# A helical minibinder against the FliG C-terminal domain

The starting design is a 73-residue minibinder of three helices, set against a FliG C-terminal domain-containing protein from Pseudomonadota.

Target sequence: KLAPLPENLVDVDDRSIQRLLQEVDSESLLIALKGAEQPLREKFLRNMSQRAADILRDDLANRGPVRLSQVENEQKAILLIVRRLAETGEMVIGSGEDTYV

Starting binder: DELARLIREAQELPGGELDPEDFARLQRRVVRAERRVRRARAASSSSASSESRSLIRVLRRIMRRAWRRLVAN

The two are predicted to dock like this:
């Protein structure tokens, strides 16, 4: 089952994105973002240092084709981190109606 | 052999000011090495796949720590 990065990440606080970025390695982020739409890519790039953003932009442009299954796996891995950070209050997802269970 | 050399180079990345080009160059070599190991495992020809996986895991951890320094500021 396809599990892309949720589009609502584009609406999440920049601070929360910055916290998420500290938990995700560069290769996982790169692969996951190759499957993301441009607004979400820019959300992540805007929330990192210019030096890191330049590296990631270069890699996105130069990385050859990546299998869809690898993209899906890396996106799922990031979503697990998002869930963990949200559960500990370190990240605020915002529009999640299931936040209180 | 090649993985051990990459680990030594990754450990030598400076703890203070990190040159983004040094990181990017090393990361590209890490990606190529991972692909080589993955290709060898798919061919069922590798005799050291467990050791190679362990070395790759170590290498990724070091590169992630360096990446976090670049991302943070």
């Amino acid at each position: 089952k396809l599990a892309p990065l949720p589009e609502n990440l584009v609406d999440v606080d920049d601070r929360s994105i910055q916290r998420l970025l500290q938990e995700v390695d560069s290769e996982s982020l790169l692969i996951a973002l190759k499957g993301a739409e441009q607004p979400l890519r820019e959300k992540f790039l805007r929330n990192m240092s210019q030096r890191a953003a330049d590296i990631l932009r270069d890699d996105l442009a130069n990385r050859g084709p990546v299998r869809l299954s690898q993209v899906e796996n890396e996106q799922k891995a990031i979503l697990l981190i998002v869930r963990r950070l949200a559960e500990t209050g370190e990240m605020v997802i915002g529009s999640g109606e299931d936040t209180y269970v | 052999d090649e993985l051990a050399r990459l680990i030594r180079e990754a450990q030598e990345l400076p703890g203070g000011e990190l040159d983004p080009e040094d990181f990017a160059r090393l990361q590209r070599r890490v990606v190529r090495a991972e692909r080589r190991v993955r290709r060898a495992r798919a061919a069922s020809s590798s005799s050291a796949s467990s050791e190679s996986r362990s070395l790759i895991r170590v290498l990724r951890r070091i590169m992630r720590r360096a990446w976090r320094r670049l991302v943070a500021n």

All structures and outcomes here come from a structural model, and none has been verified by experiment.

The binder presents its second and third helices to the target. From helix 2, Pro20 rests on the target's Arg51 and Ile55, Ala24 also meets Ile55, and Arg35 lies near the like-charged target Arg63. From helix 3, Trp67 packs against the target's Asp25, Ser26, Met48 and Ala52. Binder Arg60 forms a salt bridge with that aspartate, Arg64 leans on it, and Arg68 hydrogen-bonds to the backbone of target Gln22. The backbones of binder Leu70 and Val71 hydrogen-bond to target Ser49.

Each step is compared with the incumbent, the best design up to that point.

## Step 1: R64V

With R64V, computed binding goes down, and the starting design stays. Binder Arg64 lies against Asp25 in a target loop, whereas the valine variant cannot be placed with confidence. A short, branched side chain probably lacks the reach and positive charge that suit this acidic spot.

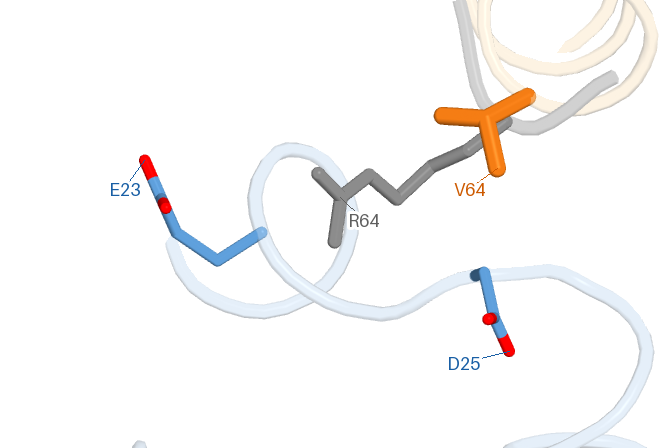
R64V beside target Glu23 and Asp25, with the old side chain in gray, the new one in orange and target residues in blue. Each close-up shows one of several predicted models, with close polar atoms joined by dashes; the discussion ignores those that don't recur across predictions.

## Step 2: A72P

A72P comes out ahead in the prediction and becomes the incumbent. Binder Ala72, in the tail after helix 3, has no stable contact, but proline makes a backbone hydrogen bond to target Arg51. Its ring may restrain the tail in a shape that presents the carbonyl oxygen.

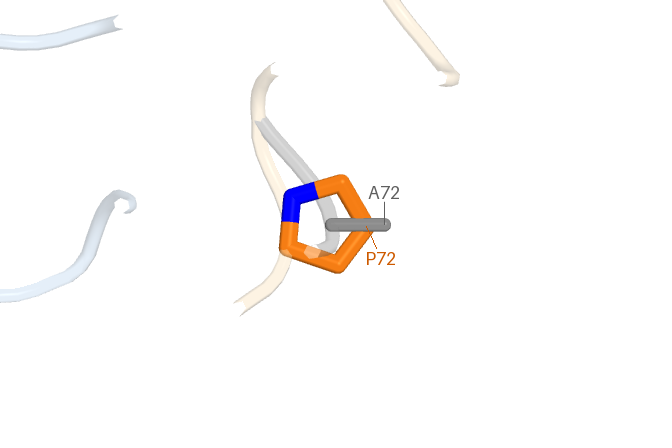
A72P, with no target residue near enough to draw.

## Step 3: V71L

V71L is far less likely to bind, by the model, and is discarded. Binder Val71 ends helix 3 with a backbone-to-backbone hydrogen bond to target Ser49, and with leucine no reliable pose emerges. Leucine has the same backbone groups, so the likely problem is a longer side chain where the chains approach closely.

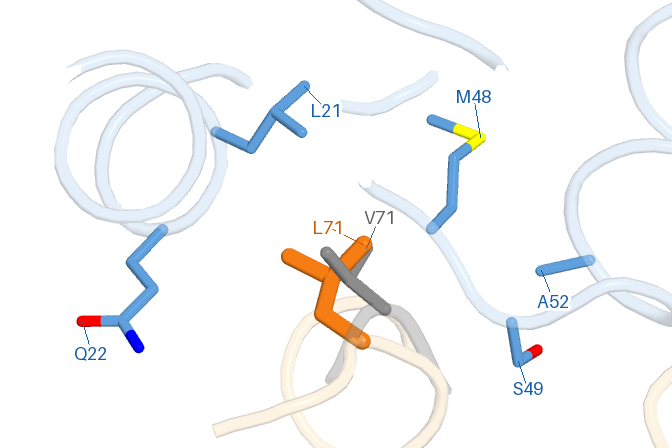
V71L among target Leu21, Gln22, Met48, Ser49 and Ala52.

## Step 4: Q27N

Computed binding falls with Q27N, so glutamine stays. From helix 2, binder Gln27 hydrogen-bonds to target Ser26, which asparagine only grazes. The amide is the same but sits one methylene closer to the backbone, suggesting that reach matters here.

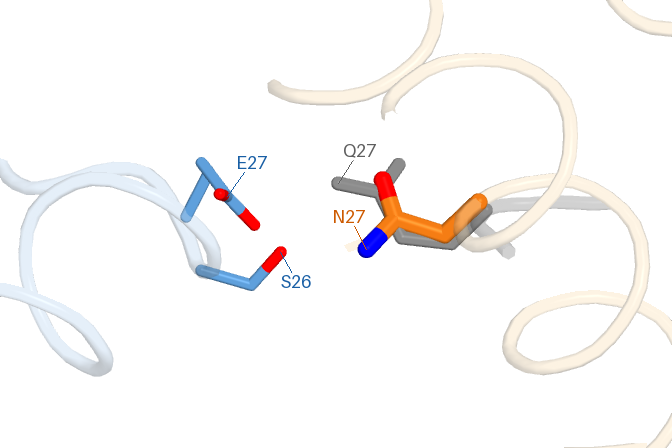
Q27N facing target Ser26 and Glu27.

## Step 5: P72N

P72N comes out about level in the prediction, and the incumbent keeps its proline. The backbone bond to target Arg51 gives way to a hydrogen bond with target Gln22. Elsewhere, binder Val31 gains packing on target Glu27 and binder Val71 on target Met48, while binder Ala24 leaves target Ile55. The tail appears to have alternative arrangements of similar value.

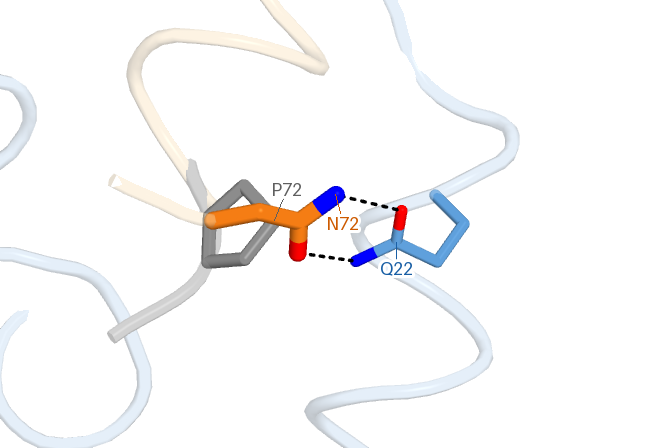
P72N near target Gln22.

## Step 6: F23S and R64T

Together, F23S and R64T send computed binding sharply down, and neither is kept. Binder Phe23 brushes target Ser26 and Ile55, and binder Arg64 rests on target Asp25; the variant has no dependable pose. Threonine resembles the valine of step 1 in shape, while serine removes an aromatic ring from helix 2. Either could contribute, and their shares cannot be separated.

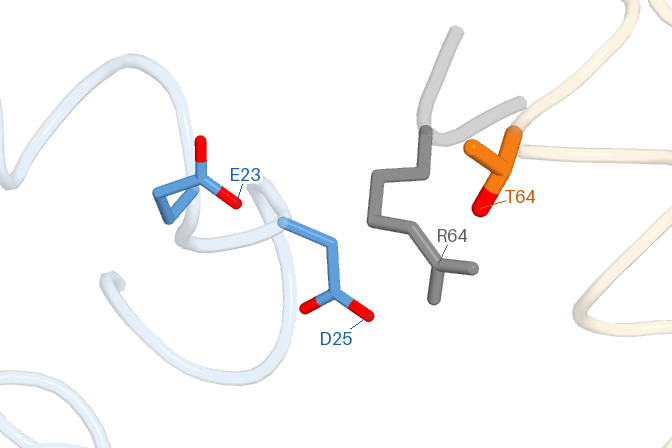
R64T near target Glu23 and Asp25, with the variant laid onto the earlier design's pose.

## Step 7: Q27Y and V31L

The pair Q27Y and V31L finishes far behind in the prediction and is dropped. In the incumbent, binder Gln27 bonds to target Ser26, and binder Val31, one turn along, lightly touches target Glu27 and Arg63. The model cannot settle on a placement for the variant. Enlarging both side chains may crowd this polar patch, although neither substitution is tested alone.

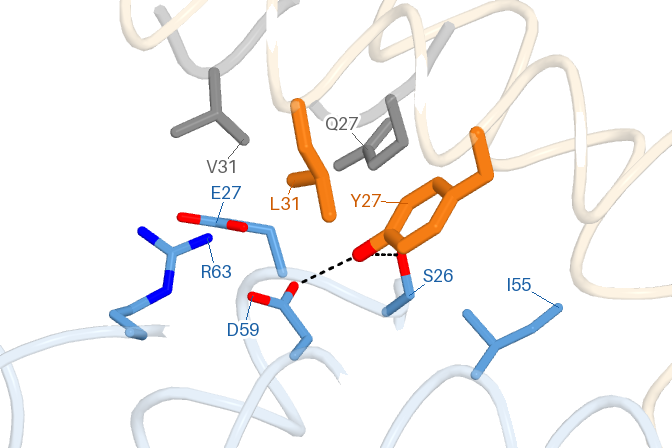
Q27Y and V31L with target Ser26, Glu27, Ile55, Asp59 and Arg63.

## Step 8: P20A and P72N

Computed binding is essentially unchanged by P20A with P72N, and the incumbent stands. Binder Pro20 packs on target Arg51, whereas alanine packs on target Ile55. Binder Asn72 again trades the Arg51 bond for one to target Gln22, while the backbone of binder Leu18 picks up Arg51 and binder Val71 meets target Met48. Since P72N alone is also neutral, position 20 seems not to require proline.

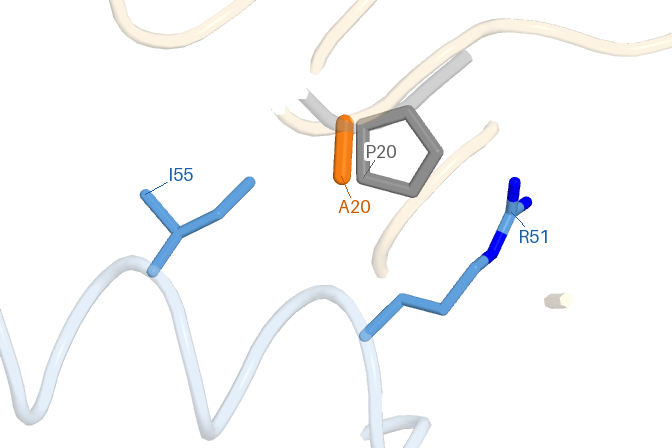
P20A beside target Arg51 and Ile55.

## Step 9: P14L

P14L makes the design more likely to bind, by the model, and is carried forward. Neither residue at this helix 1 position holds a steady contact with the target, and binder Gln27 even loses its hydrogen bond to target Ser26. The contacts do not explain the gain. Leucine suits a helix better than proline, so an effect on the binder's own fold is possible.

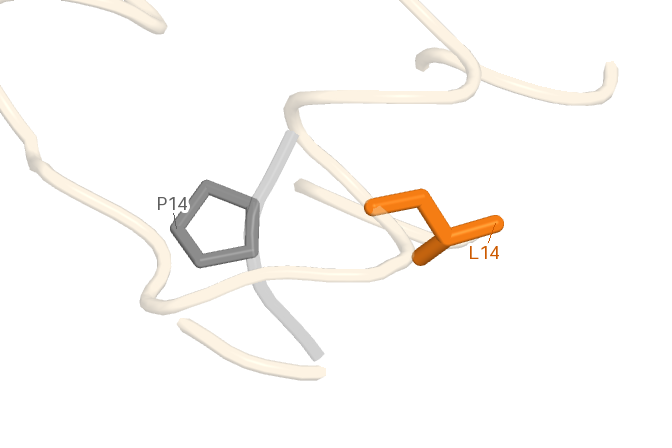
P14L, with the old binder laid onto the new pose and no target residue close enough to draw.

## Step 10: P20S and Q27R

With P20S and Q27R, computed binding goes up, and both join the incumbent. Binder Ser20 packs on target Arg51, as proline does. Binder Gln27 by now only skims target Ser26 and Glu27, but arginine packs on Ser26, hydrogen-bonds to its side chain and backbone, and forms salt bridges with target Glu27 and Asp59. Binder Phe23 also gains packing on target Ile55, and binder Trp67 on target Leu56.

A long cationic side chain suits this acidic patch, apparently despite the nearby target Arg63. Arginine is thus the plausible source of the gain, but no variant separates it from the serine.

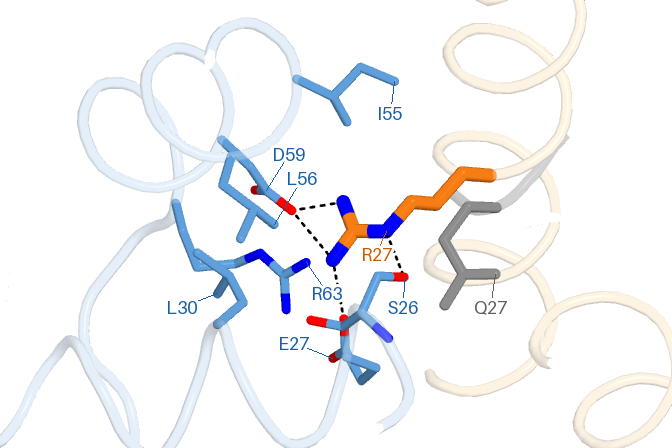
Q27R among target Ser26, Glu27, Leu30, Ile55, Leu56, Asp59 and Arg63.

## Step 11: A4R

A4R comes out behind in the prediction and is set aside. Binder position 4, in helix 1, has no lasting target contact with either side chain, so the interface offers no explanation. Further positive charge may be unhelpful in an already arginine-rich binder.

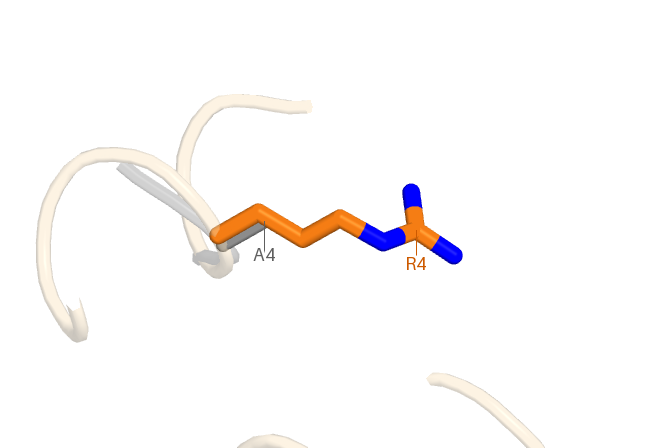
A4R, with no target residue within drawing range.

## Step 12: V71P

Computed binding drops steeply with V71P, and valine is retained. In place of the backbone pairing between binder Val71 and target Ser49, the model offers no trustworthy pose. Proline lacks an amide hydrogen and distorts helices. Taken with the leucine result, this suggests that the position depends on both backbone geometry and side-chain fit.

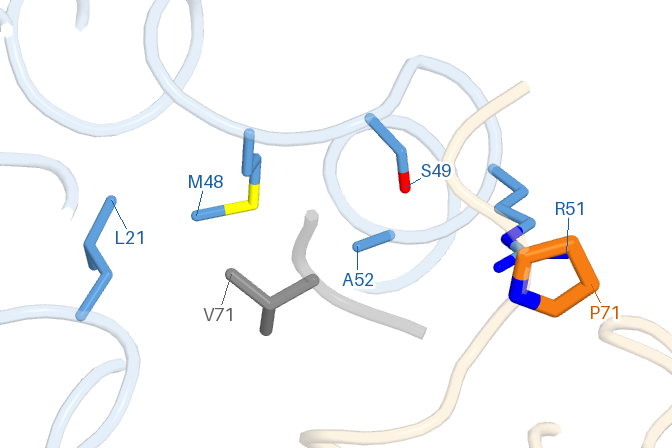
V71P near target Leu21, Met48, Ser49, Arg51 and Ala52, with the variant laid onto the earlier design's pose.

## Step 13: F23Y and I56A

Combining F23Y with I56A leaves the design less likely to bind, by the model, so the incumbent remains. Binder Tyr23 keeps phenylalanine's packing on target Ile55 and adds a hydrogen bond to target Ser26, but binder Trp67 loses its bond to the backbone of target Val24. Binder position 56, in helix 3, has no steady target contact before or after. The hydroxyl may disturb the neighbouring tryptophan, though its effect is not isolated.

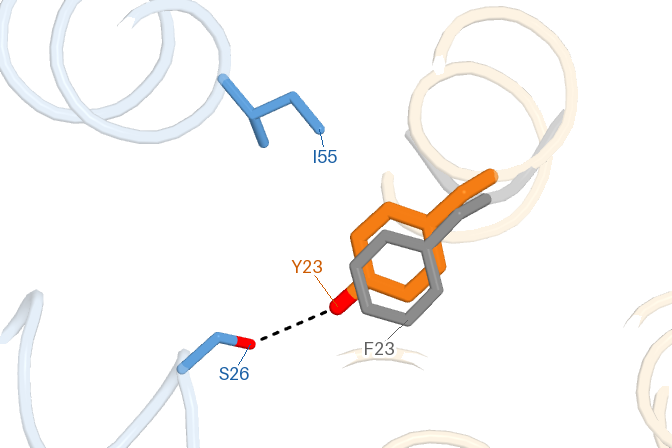
F23Y beside target Ser26 and Ile55.

## Step 14: I56A and L59A

The prediction puts I56A with L59A behind, and the pair is not adopted. Neither helix 3 position engages the target with its old or new side chain, yet binder Arg69 and Leu70 lose their backbone hydrogen bonds to target Arg51. Trimming both hydrophobic residues may loosen the binder's own packing and shift the end of the helix.

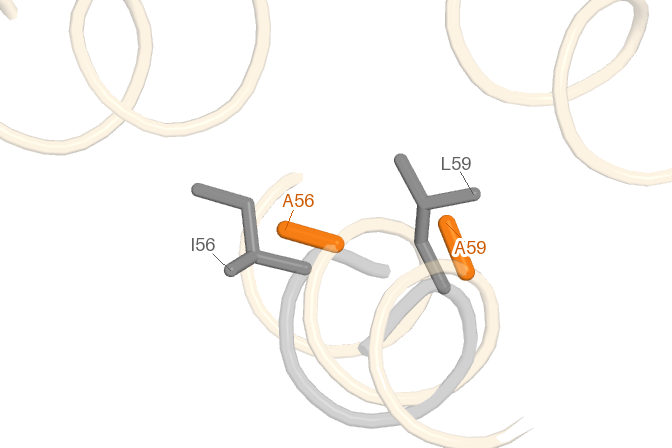
I56A and L59A, with no target residue near enough to show.

## Step 15: V31N

V31N lowers computed binding and is not kept. Binder Val31 packs on target Arg63, while asparagine instead hydrogen-bonds to target Glu27, and binder Arg64 gains a salt bridge with target Asp25. These polar contacts may not repay the lost packing and the cost of shedding water.

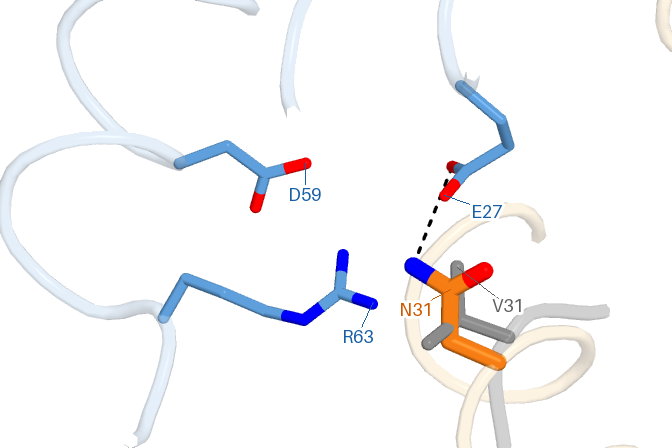
V31N near target Glu27, Asp59 and Arg63.

## Step 16: D1S and I56A

D1S with I56A comes out ahead in the prediction and replaces the incumbent. Neither the binder's N-terminal residue nor position 56 has a steady target contact in either design, so contacts leave the gain unexplained. I56A now appears in both favorable and unfavorable pairs, which suggests that its partner substitution matters; its own effect remains unknown.

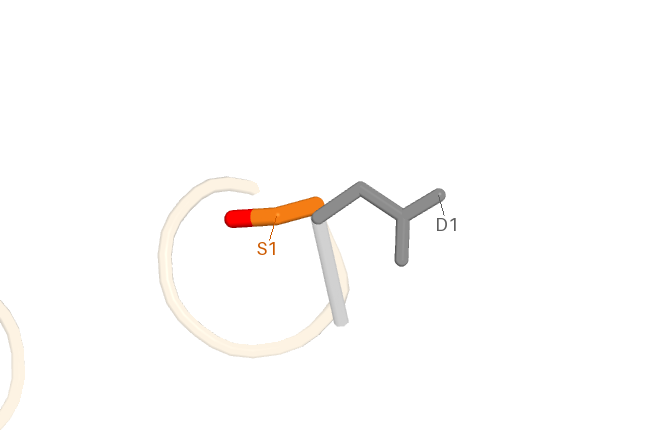
D1S, with no target residue close enough to draw.

## The final design

The best design overall carries D1S, P14L, P20S, Q27R, I56A and A72P. It has a confidently modelled interface and is far more likely to bind than the start, by the model.

Final binder: SELARLIREAQELLGGELDSEDFARLRRRVVRAERRVRRARAASSSSASSESRSLARVLRRIMRRAWRRLVPN

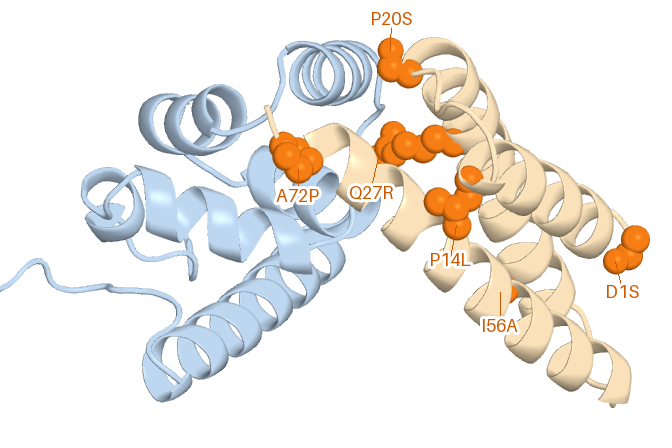
The whole final complex, with the target in pale blue, the binder in pale orange and the side chains that differ from the start as orange spheres.

## What this target wants

On binder helix 3, the predictions favor a large aromatic at 67, where tryptophan spans target Asp25, Ser26, Met48, Ala52, Ile55 and Leu56 and bonds to the Val24 backbone. Tryptophan is never varied, so this rests on its contacts. Arginines at binder positions 64 and 68 lie against target Asp25 and Gln22. The backbone of binder residues 69 to 71 fastens to target Ser49 and Arg51, with compact valine preferred at 71. Proline and asparagine serve about equally at 72.

On binder helix 2, they favor a long, positive side chain at 27 for target Ser26, Glu27 and Asp59. Phenylalanine at 23 and alanine at 24 cover target Ile55, a small residue at 20 sits beside target Arg51, and valine suits 31.

The predictions disfavor leucine or proline at binder position 71, short branched residues at 64, asparagine at 27 or 31, added bulk at 27 and 31 together, and trimming 56 and 59 together. An extra hydrogen bond does not by itself ensure better computed binding, and positions away from the interface can move it in either direction.